The starting design is a nanobody that rests all three of its CDR loops on the strands and loops of its target, a DUF2190 family protein.

Target: MAKNYVEDGNVLTLIAPAGGVKSGVPAVIGDLVVVPLVDAAEGEPFAGKTGGVWSLPAAAGLTQGAKCSVLNGELVAAATADSVAFGKITEPTVDGFASAMLIQQ

Starting design: QVQLVESGGGLVQAGGSLRLSCAASGFAYYINALAWFRRAPGKEREFVAAIGWVSGNTYYADSVKGRFTISRDHAKNTVSLQMNSLRPEDTAVYYCAAMVFGFYRTFSEDRVYYWGQGTRVTVSA

Folding the sequences together gives this model.
Amino acid sequence: MAKNYVEDGNVLTLIAPAGGVKSGVPAVIGDLVVVPLVDAAEGEPFAGKTGGVWSLPAAAGLTQGAKCSVLNGELVAAATADSVAFGKITEPTVDGFASAMLIQQ
Amino acid sequence: QVQLVESGGGLVQAGGSLRLSCAASGFAYYINALAWFRRAPGKEREFVAAIGWVSGNTYYADSVKGRFTISRDHAKNTVSLQMNSLRPEDTAVYYCAAMVFGFYRTFSEDRVYYWGQGTRVTVSA
């Protein structure tokens, strides 16, 4: 019997990095990319989602099934400079917003 | 810390044009939009225009569509509002704002995390 199970990992309690985090804006914690469920100041604990599908402001031309990254809280093409891999587009960009599934790399 | 400094306000005749500018510094990672809001005397502050800092996507209140243009200059860390075909009802204090887009493309003041001091625009009949 595995006695080292802790939790499912769908939602993690993490410590907000320098500059804090804002609800609904993808945040990078080391190599994790999470979507905070609440605002939190630097050093405060917060709940962050490790997956799910998110509607976010997005660059034009992102298409269903494409890899995507995030930069300053916006979905961008995967090769965009200074961006962090986010996951894959589930609904293409319409009126400046797209949906993407968060996938940990 | 984000600092926002507006300039370019003044007095202008109806039908005229004016360009507002906002110099920004010290962005936090979660700031994904720069916006202009305005407050007319006796009224609540209202959204005017926003631009996605990375994408450059622009958004406008219905009352200003086709007359106002928001733009950004990454090299200078500025956002500008070109206001054409001005009307007396455009008279207000205009505020630069650093914000996070709302959950469903909303531009609520509660998602504004930094405000400038405001610059006054007066449009005479």

None of these binders has been made or assayed, so every structure and outcome here is a prediction. Residues are numbered sequentially along each chain, not by an antibody scheme.

In CDR1, Tyr29 and Tyr30 cover a patch around target Val21, Lys22 and Val25. CDR2 gathers around target Glu74, which hydrogen-bonds to the backbone of binder Trp53, Val54 and Ser55. In CDR3, Phe101 and Arg105 meet target Phe97, while Tyr113 lies against target Lys22.

Q: What does Asn32→Ser + Val54→Glu do to the starting design?

A: The mutant underperforms in silico and is set aside. Asn32 in CDR1 originally rests on target Glu74, and Val54 in CDR2 on target Leu71 and Asn72. The mutant cannot be placed reliably on the target. A new negative charge near Glu74 may be repelled, but the two substitutions cannot be judged separately.

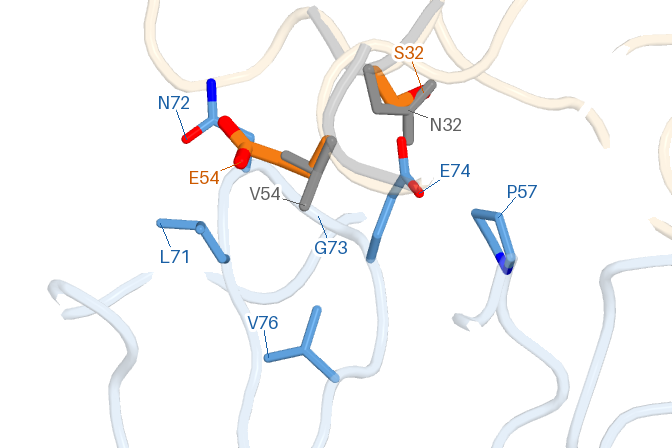
Asn32→Ser + Val54→Glu is laid onto the earlier pose, with old side chains gray, new ones orange, and target residues, including Leu71, Asn72 and Glu74, blue. Throughout, dashed lines are the polar contacts of just the one model drawn; the discussion ignores those that don't recur across predictions.

Q: How does Arg105→Leu fare in CDR3?

A: It underperforms the starting design in silico. Arginine lies against target Phe97 and hydrogen-bonds to the backbone of target Asp95. Leucine's side chain is shorter and cannot donate that bond, which may be why no dependable binding arrangement emerges. Arg105 stays.

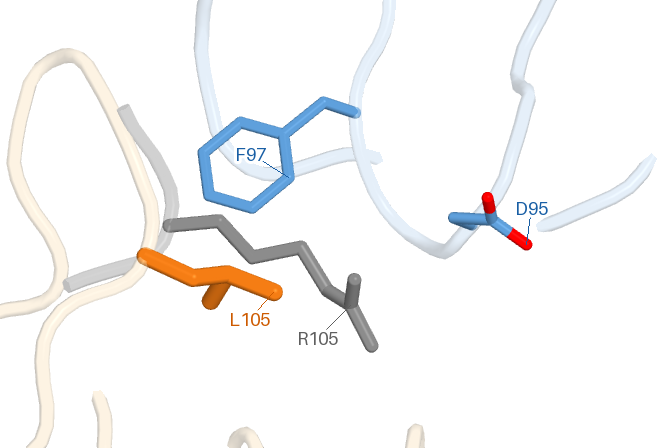
Arg105→Leu is shown with target Asp95 and Phe97.

Q: What about Tyr29→Ser + Tyr30→Trp in CDR1?

A: In silico, the pair underperforms the starting design. Tyr29 covers target Val21, Val25 and Ala27 and hydrogen-bonds to the Val25 backbone, while Tyr30 leans on target Lys22 and Val25. The mutant's position is uncertain. Serine would probably leave the nonpolar patch bare, though either substitution could be responsible, and neither is kept.

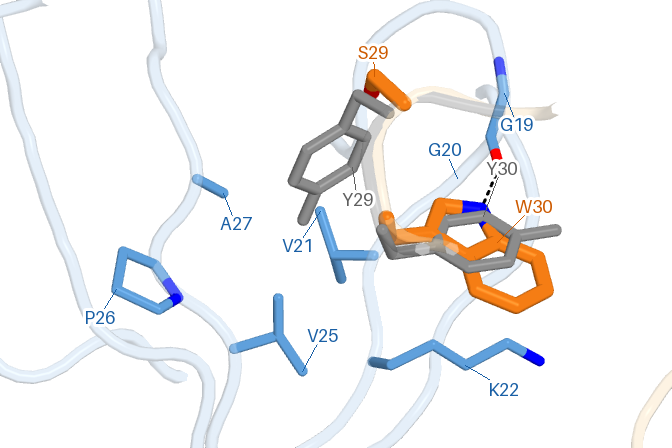
Tyr29→Ser + Tyr30→Trp appears beside target Val21, Lys22, Val25 and Ala27.

Q: What happens with Gly52→Asn in CDR2?

A: This mutant outperforms the starting design in silico and becomes the best design so far. Glycine only grazes target Glu74, whereas asparagine settles against it, plausibly filling empty space. Elsewhere, Phe101 loses contact with target Pro57, and Arg111 loses its hydrogen bond to the backbone of target Ser23, so those contacts appear dispensable.

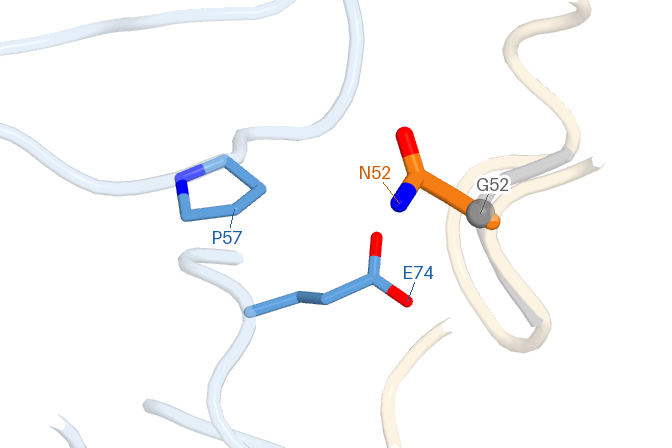
Gly52→Asn is drawn with target Pro57 and Glu74.

Q: With Asn52 in place, what comes of Tyr113→Asp in CDR3?

A: It underperforms the best design so far by a wide margin in silico. The tyrosine rests against target Lys22. Aspartate could in principle pair with that lysine's charge, but the model finds no convincing complex. In this design the ring's broad surface seems to matter, and it is retained.

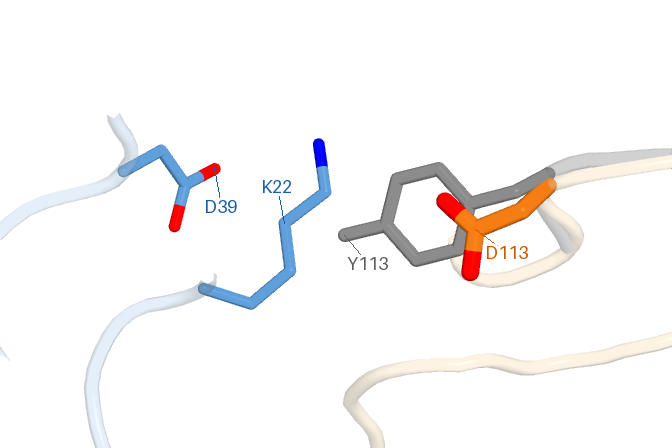
Tyr113→Asp is laid onto the earlier pose near target Lys22 and Asp39.

Q: How does Arg105→Ile compare?

A: The mutant underperforms heavily in silico and is dropped. In the best design so far, the steady contact of Arg105 is with target Phe97, and with isoleucine the binder has no well-defined placement. A flat, positive guanidinium group on a long chain may suit that aromatic ring better than a short, branched hydrocarbon.

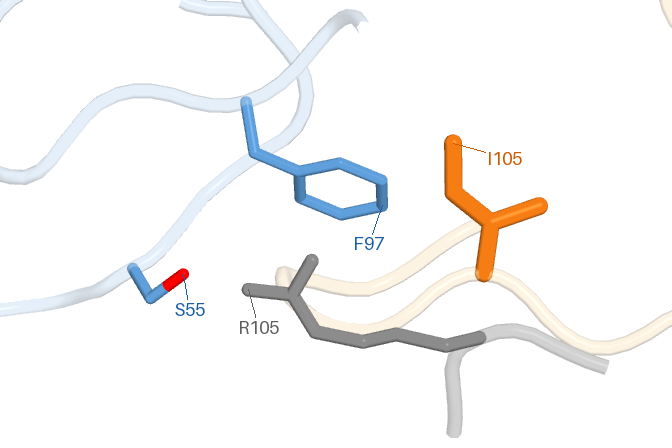
Arg105→Ile is overlaid on the earlier pose with target Ser55 and Phe97.

Q: Back in CDR1, what is the effect of Tyr30→Leu?

A: Leucine greatly underperforms tyrosine in silico and is not adopted. Tyr30 spans target Lys22 and Val25, while the mutant's contacts cannot be trusted. Being hydrophobic is apparently not enough here, perhaps because it takes a broad ring to cover both residues.

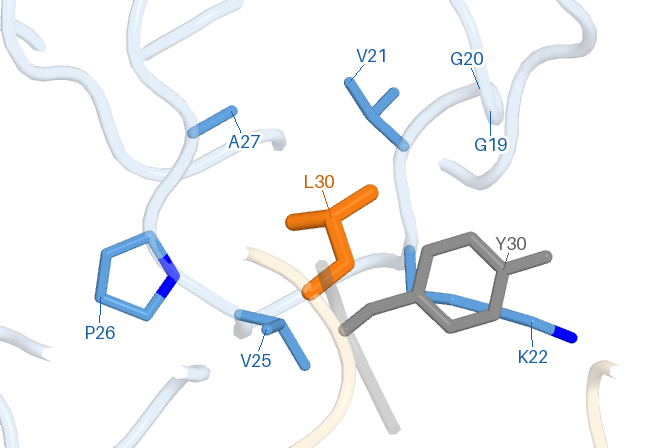
Tyr30→Leu is shown among target residues including Val21, Lys22 and Val25.

Q: And Tyr29→His + Asn32→Ser, in the same loop?

A: Together they underperform by a large margin in silico, and both are discarded. Tyr29 now covers target Val21, Val25, Pro26 and Ala27 and keeps its hydrogen bond, while Asn32 touches target Glu74. No credible fit is found for the mutant. The smaller, more polar histidine may cover the patch poorly, but serine could share the blame.

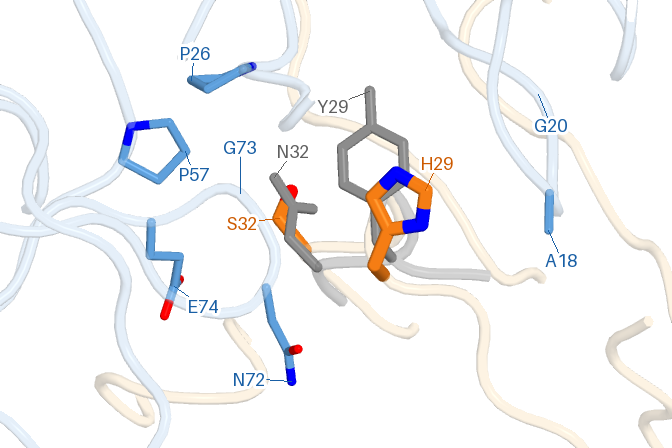
Tyr29→His + Asn32→Ser appears with target residues including Gly20, Pro26, Asn72 and Glu74.

Q: What does Arg105→Val give?

A: It underperforms severely in silico, so arginine remains. The contact with target Phe97 gives way to an unresolved complex. Leucine, isoleucine and valine have all fallen short here, suggesting that the position needs arginine's reach, charge or hydrogen bonding.

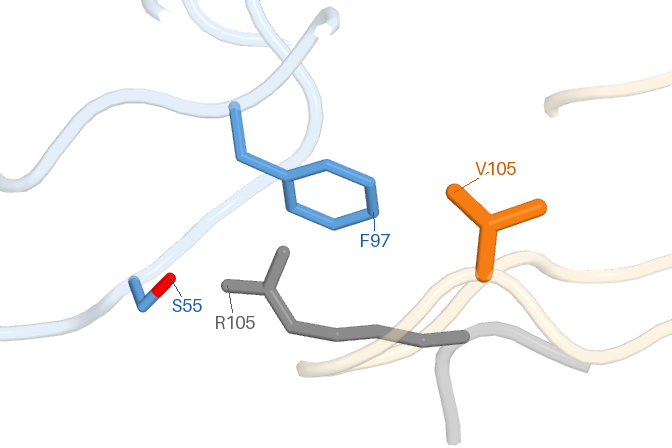
Arg105→Val is drawn beside target Ser55 and Phe97.

Q: How does Ala28→Pro + Tyr30→Trp fare in CDR1?

A: The pair outperforms the best design so far in silico, and both substitutions are carried forward. Ala28 has no consistent target contact, and proline just brushes target Gly19. Trp30 keeps tyrosine's contacts with target Lys22 and Val25, extends to Val21, and hydrogen-bonds to the Gly19 backbone.

The indole offers a larger surface and an NH donor, while proline may stiffen the loop, so neither earns sole credit. Since Trp30 is accommodated here, suspicion in the earlier tryptophan mutant shifts toward the loss of Tyr29.

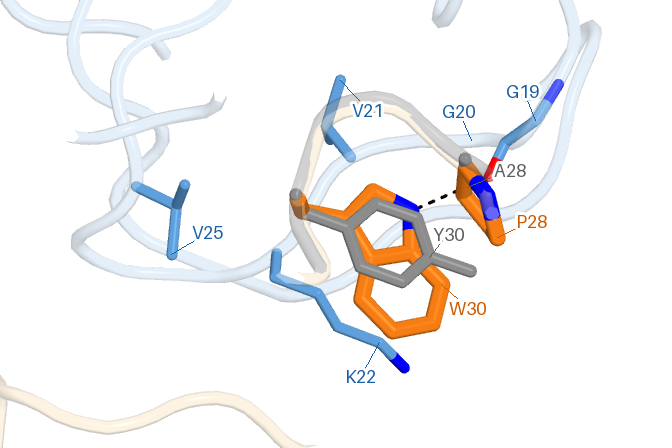
Ala28→Pro + Tyr30→Trp is shown with target Gly19, Val21, Lys22 and Val25.

Q: What follows from Asn52→Met in CDR2?

A: Methionine outperforms asparagine in silico and joins the best design so far. It preserves the contact with target Glu74 and also reaches target Pro57. A long, flexible, nonpolar side chain can lie against a proline ring, and the progression from glycine to asparagine to methionine suggests that filling this space helps.

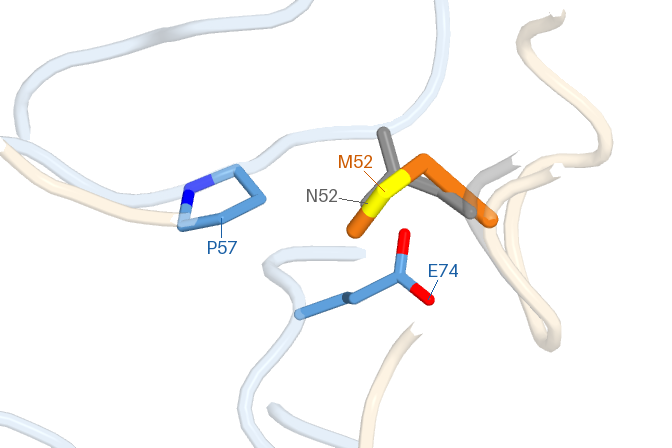
Asn52→Met appears with target Pro57 and Glu74.

Q: What about Phe101→Lys in CDR3?

A: In silico it underperforms by a long way, and Phe101 is kept. Both side chains lie against target Phe97, so the contacts alone do not explain the gap. Possibly two aromatic rings fit more snugly, or lysine pays a price for taking its charge out of water.

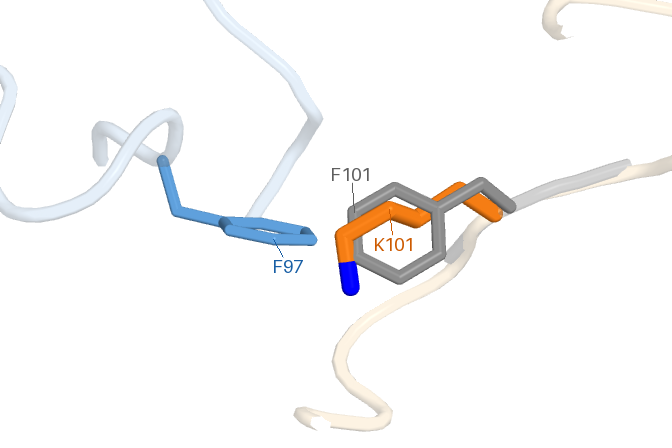
Phe101→Lys is drawn next to target Phe97.

Q: With Pro28, Trp30 and Met52 present, how does Tyr113→Asp do?

A: It comes out about level in silico, and the best design so far keeps its tyrosine. Aspartate trades packing against target Lys22 for a salt bridge with it, and binder Val100 also comes to rest on that lysine. The same substitution was very costly earlier, so an interface better supported elsewhere may tolerate an exchange that the earlier one could not.

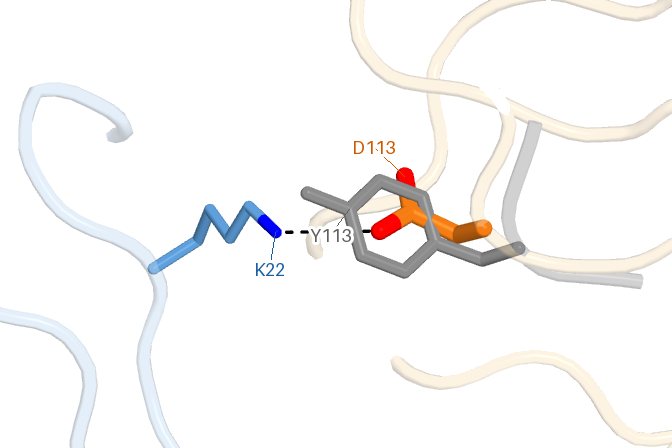
Tyr113→Asp is shown with target Lys22.

Q: What is the result of Asn32→Thr + Ser55→Leu, across CDR1 and CDR2?

A: The mutant underperforms sharply in silico and is not kept. Asn32 by now only skims the target, whereas threonine sits against target Glu74. Leu55 touches target Pro57, Ala58, Ala59 and Glu74, but the hydrogen bonds that serine's side chain and backbone made to Glu74 disappear. Binder Val54 also loses its backbone hydrogen bond and packing with Glu74. The added nonpolar contact probably cannot repay the glutamate's lost partners, although the threonine's part is not isolated.

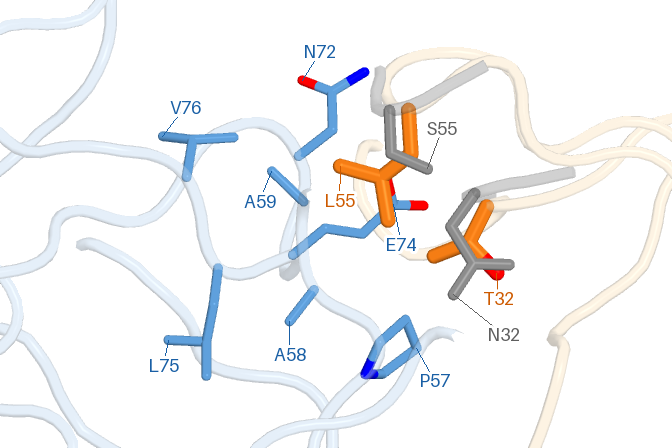
Asn32→Thr + Ser55→Leu appears among target residues including Pro57, Ala58, Ala59 and Glu74.

Q: What does the binder substitution Ser55→Phe do alone?

A: It strongly underperforms in silico, leaving serine in place. Where serine hydrogen-bonds to target Glu74, phenylalanine brings bulk without a hydroxyl, and the mutant's docking is uncertain. Both replacements tried here point toward a need for a small, polar residue.

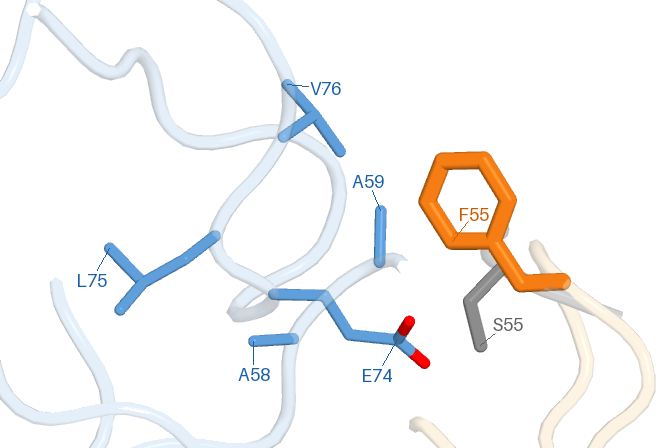
Ser55→Phe is drawn with target Ala58, Ala59, Glu74, Leu75 and Val76.

Q: How does Val100→Pro fare in CDR3?

A: It outperforms the best design so far in silico and is adopted. Valine only just reaches target Val25, and proline makes no lasting target contact, so its own contacts do not explain the gain. Elsewhere, binder Arg105 gains a hydrogen bond to target Ser55, and binder Tyr113 gains one to target Lys22. Proline restricts the backbone and may hold CDR3 in a shape that presents those side chains better.

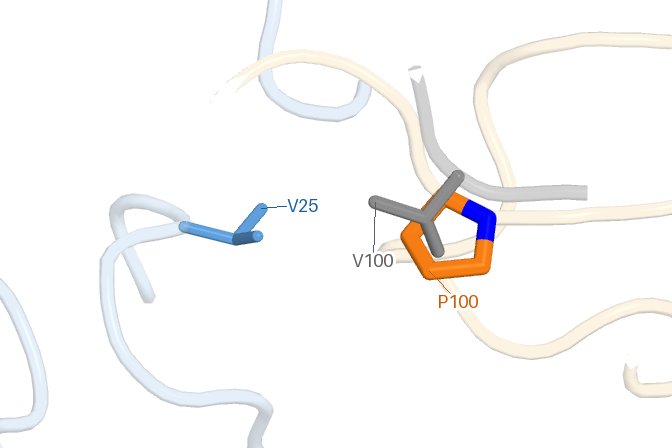
Val100→Pro is shown beside target Val25.

The best design overall carries Ala28→Pro + Tyr30→Trp + Gly52→Met + Val100→Pro. It far outperforms the starting design in silico, and its interface is predicted with confidence.

Final design: QVQLVESGGGLVQAGGSLRLSCAASGFPYWINALAWFRRAPGKEREFVAAIMWVSGNTYYADSVKGRFTISRDHAKNTVSLQMNSLRPEDTAVYYCAAMPFGFYRTFSEDRVYYWGQGTRVTVSA

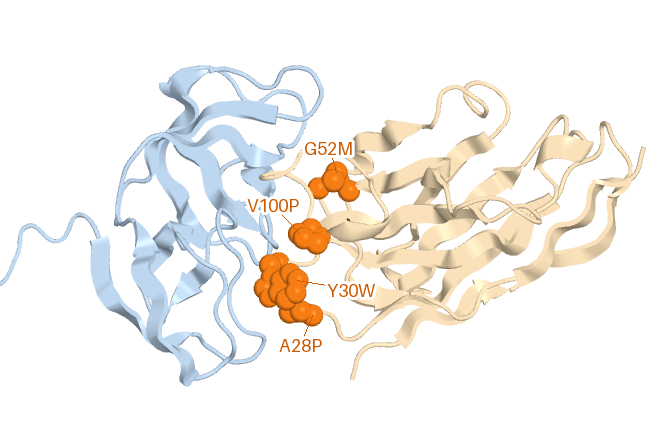
The whole final complex is shown with the target pale blue, the binder pale orange, and side chains that differ from the start as orange spheres.

Against this target, the predictions favor large aromatic residues in CDR1, with Tyr29 and Trp30 covering the patch around target Val21 and Val25 and hydrogen-bonding to the target's backbone. In CDR2 they favor hydrogen bonds to target Glu74 from binder Ser55 and the Val54 backbone, with a long, nonpolar Met52 reaching target Pro57. In CDR3 they favor an aromatic Phe101 and a long, positive Arg105 at target Phe97, along with Tyr113 at target Lys22, where aspartate keeps pace only in an already improved design. Prolines fit at binder positions 28 and 100, perhaps by shaping their loops.

On the binder, the predictions argue against branched aliphatic residues at 30 or 105, lysine at 101, and bulky nonpolar residues at 55. Less certainly, since the evidence comes from paired substitutions, they also discourage shrinking Tyr29, replacing Asn32, or putting a negative charge at 54, next to target Glu74.